Mutating a nanobody against a MAPEG family protein

The target was a MAPEG family protein from Alphaproteobacteria: MNLLLIVSAIAGFGCAIGHSYLSERYILRPLYAATNGSRILENPVNRRLMYAMWHLPSIAWSLVAAATLWMFFAPQWFDATASTLLLYFGIGIYMPAALWNAIAFRGPHVGNILLTIASLALWFGVNV

The starting binder was a nanobody of 112 residues: EVQLVESGGGLVQAGGSLRLSCVASGITIDDRFLAWYRQPPGNERDWVATIVGDLTLYADSVKGRFTVSRDNAKNTLYLQMNSLEPEDTATYYCWDMQGIIWGQGTLVTVSS

In silico complex, binder last:
Amino acid sequence: MNLLLIVSAIAGFGCAIGHSYLSERYILRPLYAATNGSRILENPVNRRLMYAMWHLPSIAWSLVAAATLWMFFAPQWFDATASTLLLYFGIGIYMPAALWNAIAFRGPHVGNILLTIASLALWFGVNV
Amino acid sequence: EVQLVESGGGLVQAGGSLRLSCVASGITIDDRFLAWYRQPPGNERDWVATIVGDLTLYADSVKGRFTVSRDNAKNTLYLQMNSLEPEDTATYYCWDMQGIIWGQGTLVTVSS
Repeated sequence: MNLLLIVSAIAGFGCAIGHSYLSERYILRPLYAATNGSRILENPVNRRLMYAMWHLPSIAWSLVAAATLWMFFAPQWFDATASTLLLYFGIGIYMPAALWNAIAFRGPHVGNILLTIASLALWFGVNV
Repeated sequence: EVQLVESGGGLVQAGGSLRLSCVASGITIDDRFLAWYRQPPGNERDWVATIVGDLTLYADSVKGRFTVSRDNAKNTLYLQMNSLEPEDTATYYCWDMQGIIWGQGTLVTVSS
């Protein structure tokens, strides 16, 4: 196992932390502080659900990054099937998020760059 | 490189008005997530206003007094501040969510 797995995990965790921190500070706090009379955001269930859903991608990226580190430090737990599953589910979690982020921002953004790095480093770390 | 440069700050009497500008370079500001923040002396930065497309959002403390807008042709974000109060004294910053970048800030002092 090579150091690309470490690069992948750092990028995945970095995106998870950045996503949750930036979203909390610059999107969710202003949105919840803006009292515009929106019935959707006045409902406490909707506020809690949106809050939880907004942070779910950070949890997913952290789990893939943690499993990637597990594979690097304890490769005896990862046979060919386990490595292949981590690779495909990992890329299947990272890359659609990177693409949607690039579509939303119409170009490069730290989020889609980190998720792309995480995907490429995972692919080459497993296969090379 | 992406840069944001604020201007238009200064000393103004309570009840007065100021218009702040944030000129962007290295990006086009149309359809971007842009915001104004302010940092009162000795305090944390507080959110003031956000503009995303046609959506504008305001902190309750400035609602009805401040207006955020943009001029895509001049690549400039504006904050019109009316009915200024001494509590509005702060360094005002523009923020670009996509670039994750702050400007250097422009100081607004409101005297009684």

The site comprised target helix residues L22, R25, Y26, I27, P30, L31, A33, T35, N36, F105 and V110, with A34, R106 and H109 in loops. The nanobody met it with all three CDR loops and with its framework, where Y37 and W102 lay against target Y26, and W47 covered target P30, A33 and A34. Numbering runs sequentially along each chain and follows no antibody scheme.

All structures and binding outcomes here were computed, and none was measured. Each variant was made from the baseline, the best design up to that point, and compared with it. All mutations were in the binder.

Variant 1. T50→S + L57→M, both in CDR2, weakened the modelled interaction. Binder T50 had grazed target P30, and L57 had rested on target A34. Serine removes a methyl group and methionine swaps a branched side chain for a flexible one, so either could have loosened the fit. The variant could not be placed reliably, and neither mutation could be singled out.

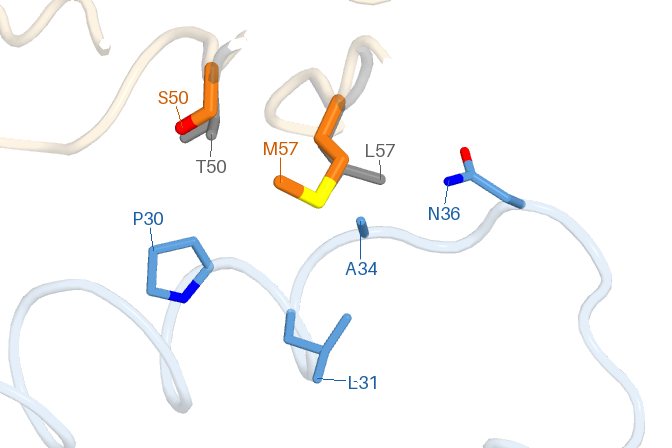
T50→S + L57→M laid onto the baseline pose near target P30, L31, A34 and N36, with old side chains in gray, new ones in orange and target residues in blue. Dashes in these pictures mark polar contacts in a single prediction; the text counts only contacts that most of the models share.

Variant 2. Q98→R in CDR3 was expected to reduce affinity. The glutamine had packed against target F105 and H109. Arginine is longer and positively charged, which may have suited this aromatic patch poorly, though the predicted complex was too uncertain to show it.

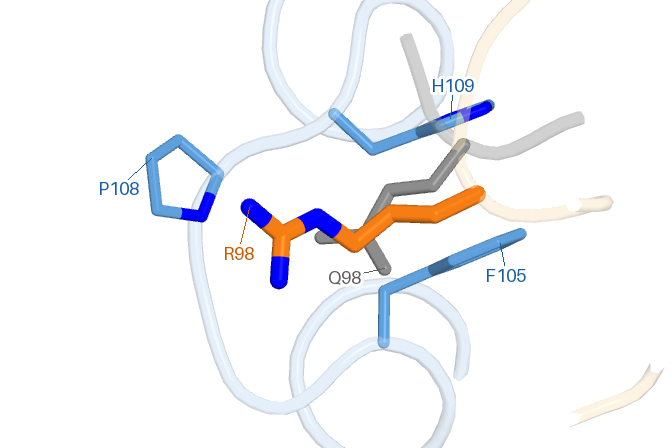
Q98→R with target F105, P108 and H109.

Variant 3. Q98→H made the nanobody less likely to bind, by the model. A rigid ring replaced the flexible amide beside target F105 and H109. Histidine can pack against aromatic neighbors, but in this background no dependable binding geometry emerged, leaving the loss unexplained.

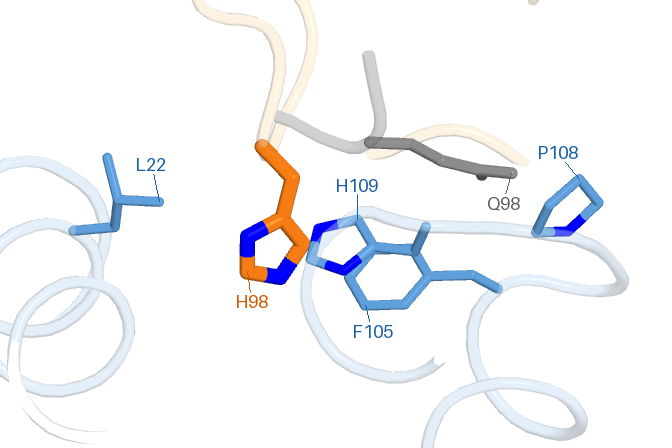
Q98→H laid onto the baseline pose near target L22, F105, P108 and H109.

Variant 4. L57→Y + I100→V was computed to be unfavorable. The pair put a bulky aromatic ring where binder L57 had met target A34, and shortened the CDR3 side chain that had touched target L22 and V110. The model gave no trustworthy arrangement from which to separate their effects.

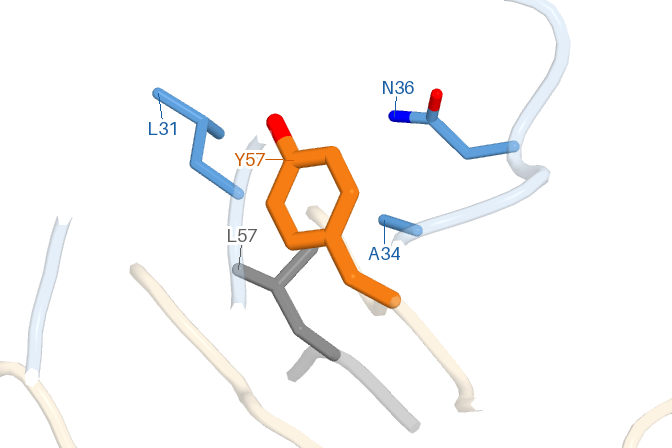
L57→Y with target L31, A34 and N36.

Variant 5. I100→V alone also weakened the modelled interaction, so this mutation could have accounted for the previous loss. Valine keeps isoleucine's branching near the backbone but is a carbon shorter. It may have lacked the reach for the hydrophobic surface of target L22 and V110, although its placement was uncertain.

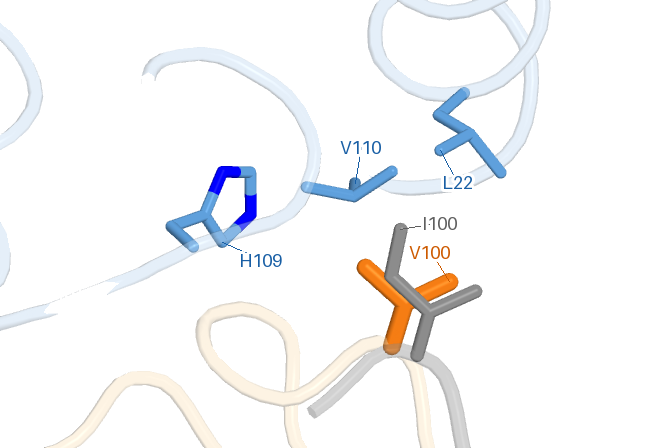
I100→V with target L22, H109 and V110.

Variant 6. With Q98→N, affinity was expected to fall. Asparagine retains the amide on a shorter stem, which perhaps could not span the distance to target F105 and H109. The model did not settle on a binding mode.

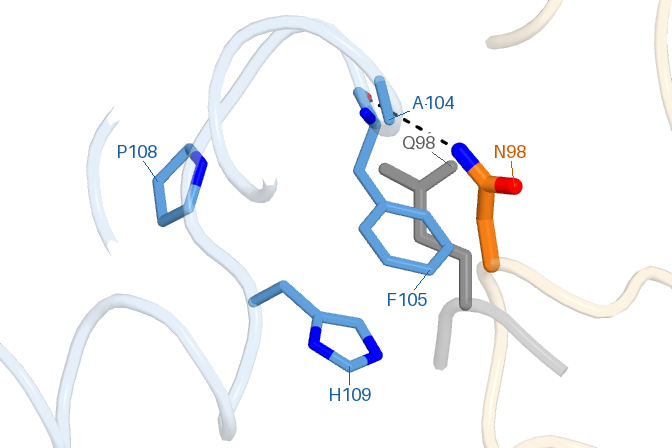
Q98→N with target A104, F105, P108 and H109.

Variant 7. D31→N in CDR1 was computed to be unfavorable. Binder D31 had formed a salt bridge with target R106, and the variant could not be docked with any certainty. Asparagine has nearly the same shape but no charge, which suggests that the negative charge itself mattered.

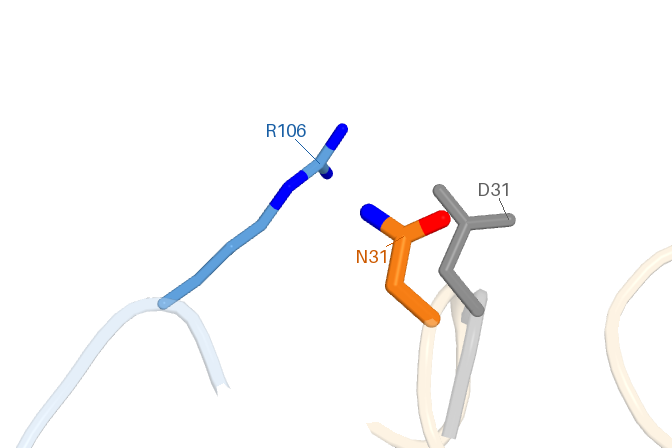
D31→N laid onto the baseline pose beside target R106.

Variant 8. M97→F in CDR3 left the nanobody less likely to bind, by the model. The methionine had nestled against target L22 and I27. Phenylalanine is also hydrophobic, but its broad, stiff ring may have been harder to accommodate with CDR3 as it then stood. No reliable structure was available to check this.

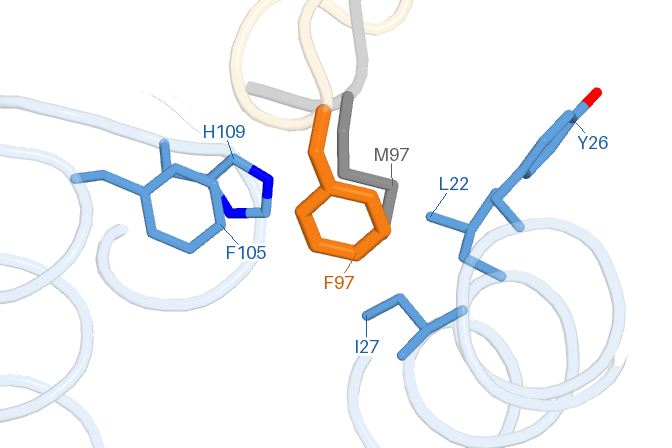
M97→F with target L22, Y26, I27, F105 and H109.

Variant 9. I100→L strengthened the modelled interaction and became the baseline. Isoleucine had touched target L22 and V110, whereas leucine kept only L22, so its own contacts did not explain the gain. Moving the branch away from the backbone may have let CDR3 settle differently. Consistent with that, binder M97 now also reached target Y26, and binder Q98 traded its packing on H109 for a hydrogen bond to the backbone of target P108.

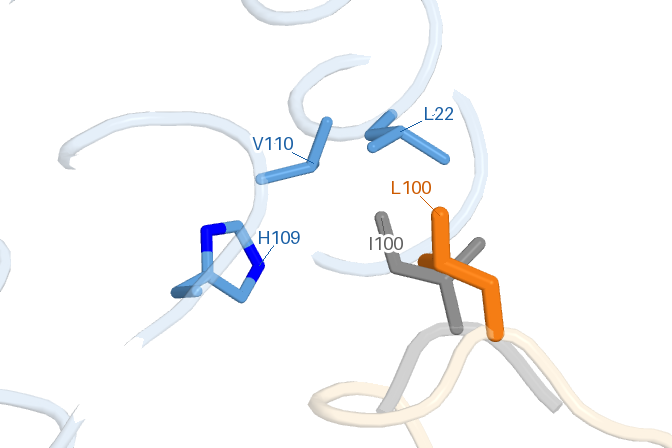
I100→L with target L22, H109 and V110.

Variant 10. L55→S + M97→F left the modelled interaction about the same, and the baseline was retained. Binder position 55, in CDR2, had no lasting contact with the target before or after. F97 kept methionine's contacts with target L22, Y26 and I27 and added F105, while binder L57 gained packing on target L31 and A34. More contact thus brought no predicted benefit. The ring was tolerated here, unlike in variant 8, but either L100 or S55 could have been responsible.

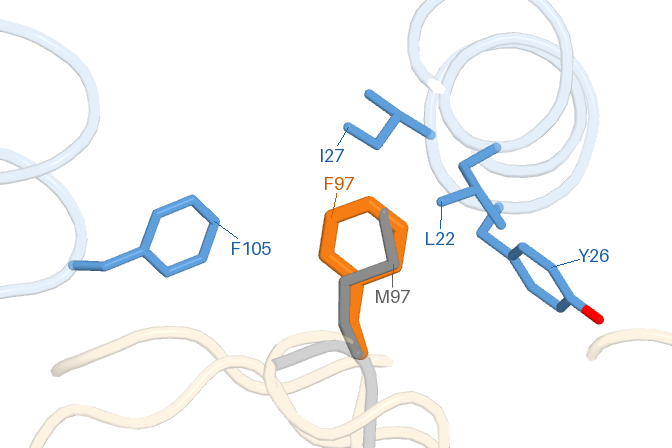
M97→F with target L22, Y26, I27 and F105.

Variant 11. Q98→H, now alongside L100, was expected to enhance affinity and was carried forward. Glutamine had packed on target F105 and hydrogen-bonded to the backbone of P108. Histidine also packed on F105 but bonded to the backbone of F105 instead, a dual role that suits a flat, polar ring. The same mutation had been unfavorable in variant 3, and the backgrounds differed only at binder position 100. A rejected mutation can therefore deserve another try once a neighbor has changed.

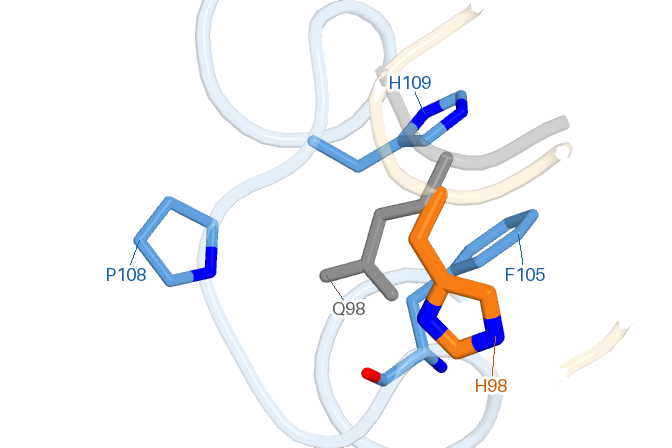
Q98→H with target F105, P108 and H109.

Variant 12. L57→H + H98→I made the modelled interaction much weaker. Binder L57 had only brushed target N36 in this baseline, whereas H98 had both packed on and hydrogen-bonded to target F105. Position 98 had more to lose, but the pair, which gave no credible complex, could not establish that alone.

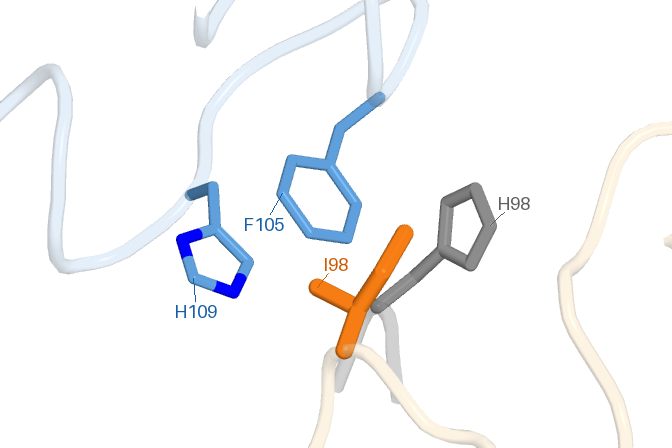
H98→I laid onto the baseline pose near target F105 and H109.

Variant 13. F33→P in CDR1 was expected to reduce affinity sharply. The phenylalanine had lain against target I27, and the model could no longer position the nanobody reliably. Proline removes the large hydrophobic ring and also constrains the backbone, so lost packing, a distorted loop or both could have been the cause.

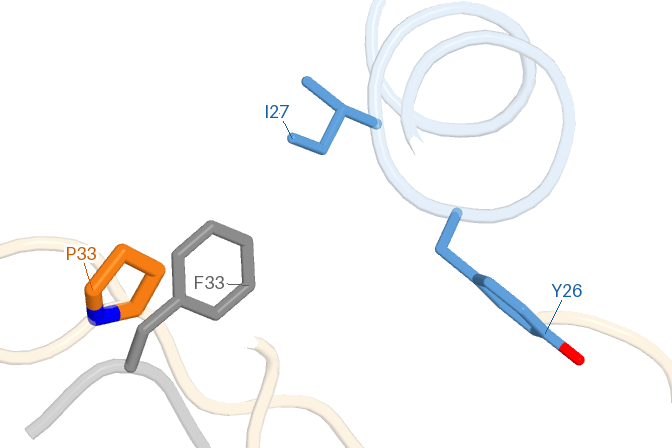
F33→P with target Y26 and I27.

Variant 14. W95→Y in CDR3 was computed to be strongly unfavorable. Binder W95 had packed on target Y26, as had framework residues Y37 and W102. Tyrosine is still aromatic, but its smaller ring and polar tip probably filled this cluster less well than tryptophan. The resulting geometry was too uncertain to confirm that.

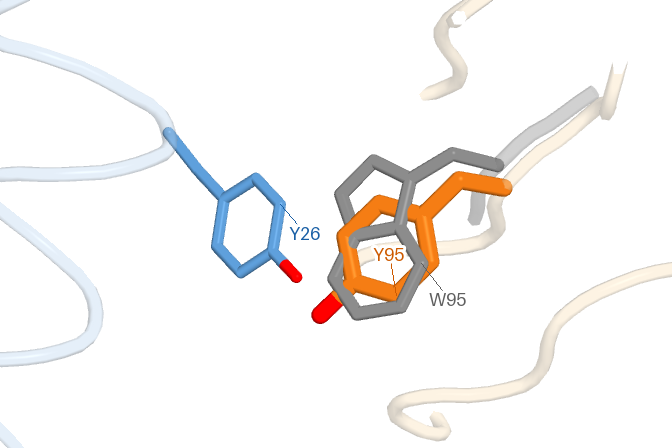
W95→Y with target Y26.

Variant 15. H98→I by itself made binding far less likely, by the model, and no convincing complex was found. This mutation was thus sufficient for a loss like that of variant 12. Isoleucine's side chain offers neither a flat ring nor a hydrogen-bonding group, suggesting that hydrophobicity alone was not enough beside target F105.

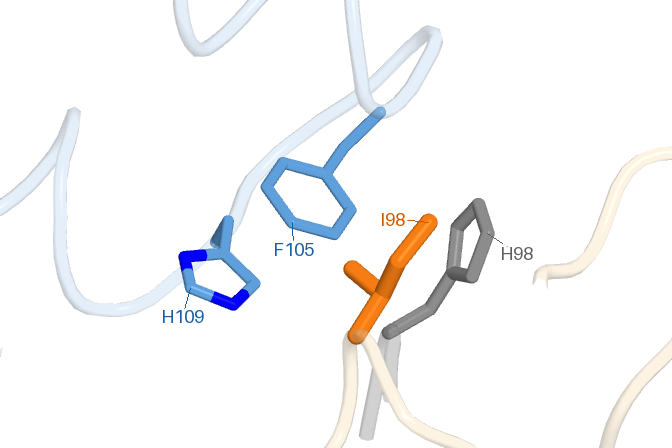
H98→I laid onto the baseline pose beside target F105 and H109.

Variant 16. F33→N + H98→P greatly weakened the modelled interaction. A small polar amide replaced the binder ring on target I27, and proline replaced the histidine on target F105. Both positions had already proved sensitive, so either mutation might have sufficed, and the poorly defined complex could not distinguish them.

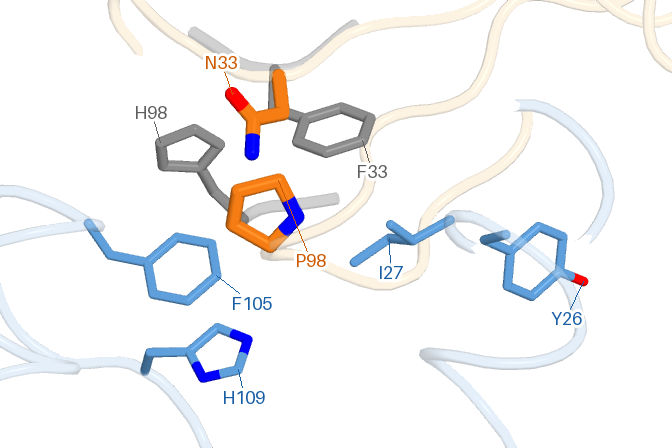
F33→N + H98→P with target Y26, I27, F105 and H109.

Variant 17. Y58→M + A59→H in CDR2 was expected to enhance affinity and became the baseline. Binder position 58 stayed marginal, its light contact shifting from target A34 and N36 to A33 and A34. Where A59 had only skimmed target A33, the larger histidine packed against it, and binder D60 gained a backbone-to-backbone hydrogen bond with A33. A closer fit at this edge plausibly explained the gain, though neither mutation was tested alone.

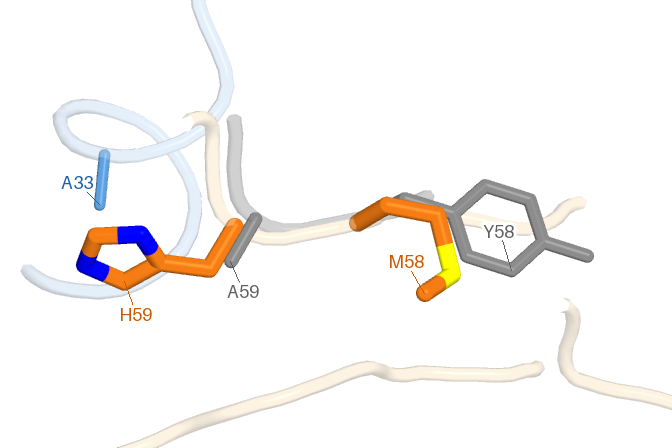
Y58→M + A59→H with target A33.

Variant 17 was the best design overall, carrying Y58→M + A59→H + Q98→H + I100→L. Its modelled interaction was far stronger than that of the starting nanobody, although the predicted interface was only moderately confident.

Its sequence was: EVQLVESGGGLVQAGGSLRLSCVASGITIDDRFLAWYRQPPGNERDWVATIVGDLTLMHDSVKGRFTVSRDNAKNTLYLQMNSLEPEDTATYYCWDMHGLIWGQGTLVTVSS

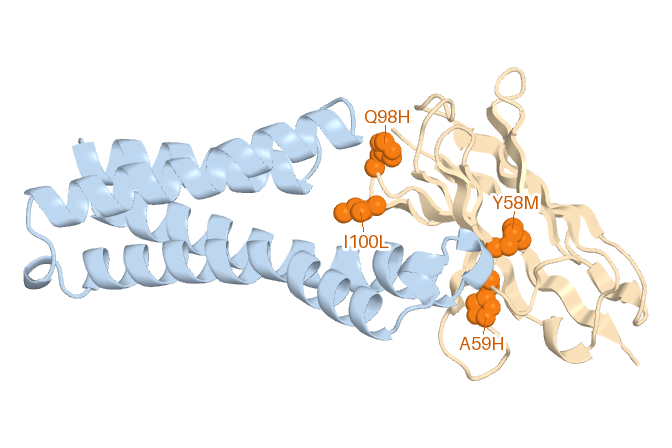
The whole final complex, with the target in pale blue, the binder in pale orange and the side chains that differ from the start as orange spheres.

For this target, the predictions favored a hydrophobic, aromatic core: binder Y37, W95 and W102 around target Y26, F33 on I27, and W47 over P30, A33 and A34. Of these, only F33 and W95 were varied. In CDR3, they favored leucine at 100 against target L22 and, with that leucine present, histidine at 98 against F105. Methionine sufficed at 97, where it finally packed on target L22, Y26 and F105 and made a backbone hydrogen bond to H109. At the edges, they favored a negative charge at binder position 31 facing target R106, and the M58 and H59 pair near target A33, with D60 bonding to the backbone of A33 and T35.

The predictions argued against neutralizing D31, shrinking W95, or placing proline at 33, valine at 100 or isoleucine at 98. Arginine and asparagine at 98 were also unfavorable, but were tried only before L100 was introduced. Even conservative mutations could be costly, and the computed benefit of a side chain depended on its neighbors as well as on the target surface it faced.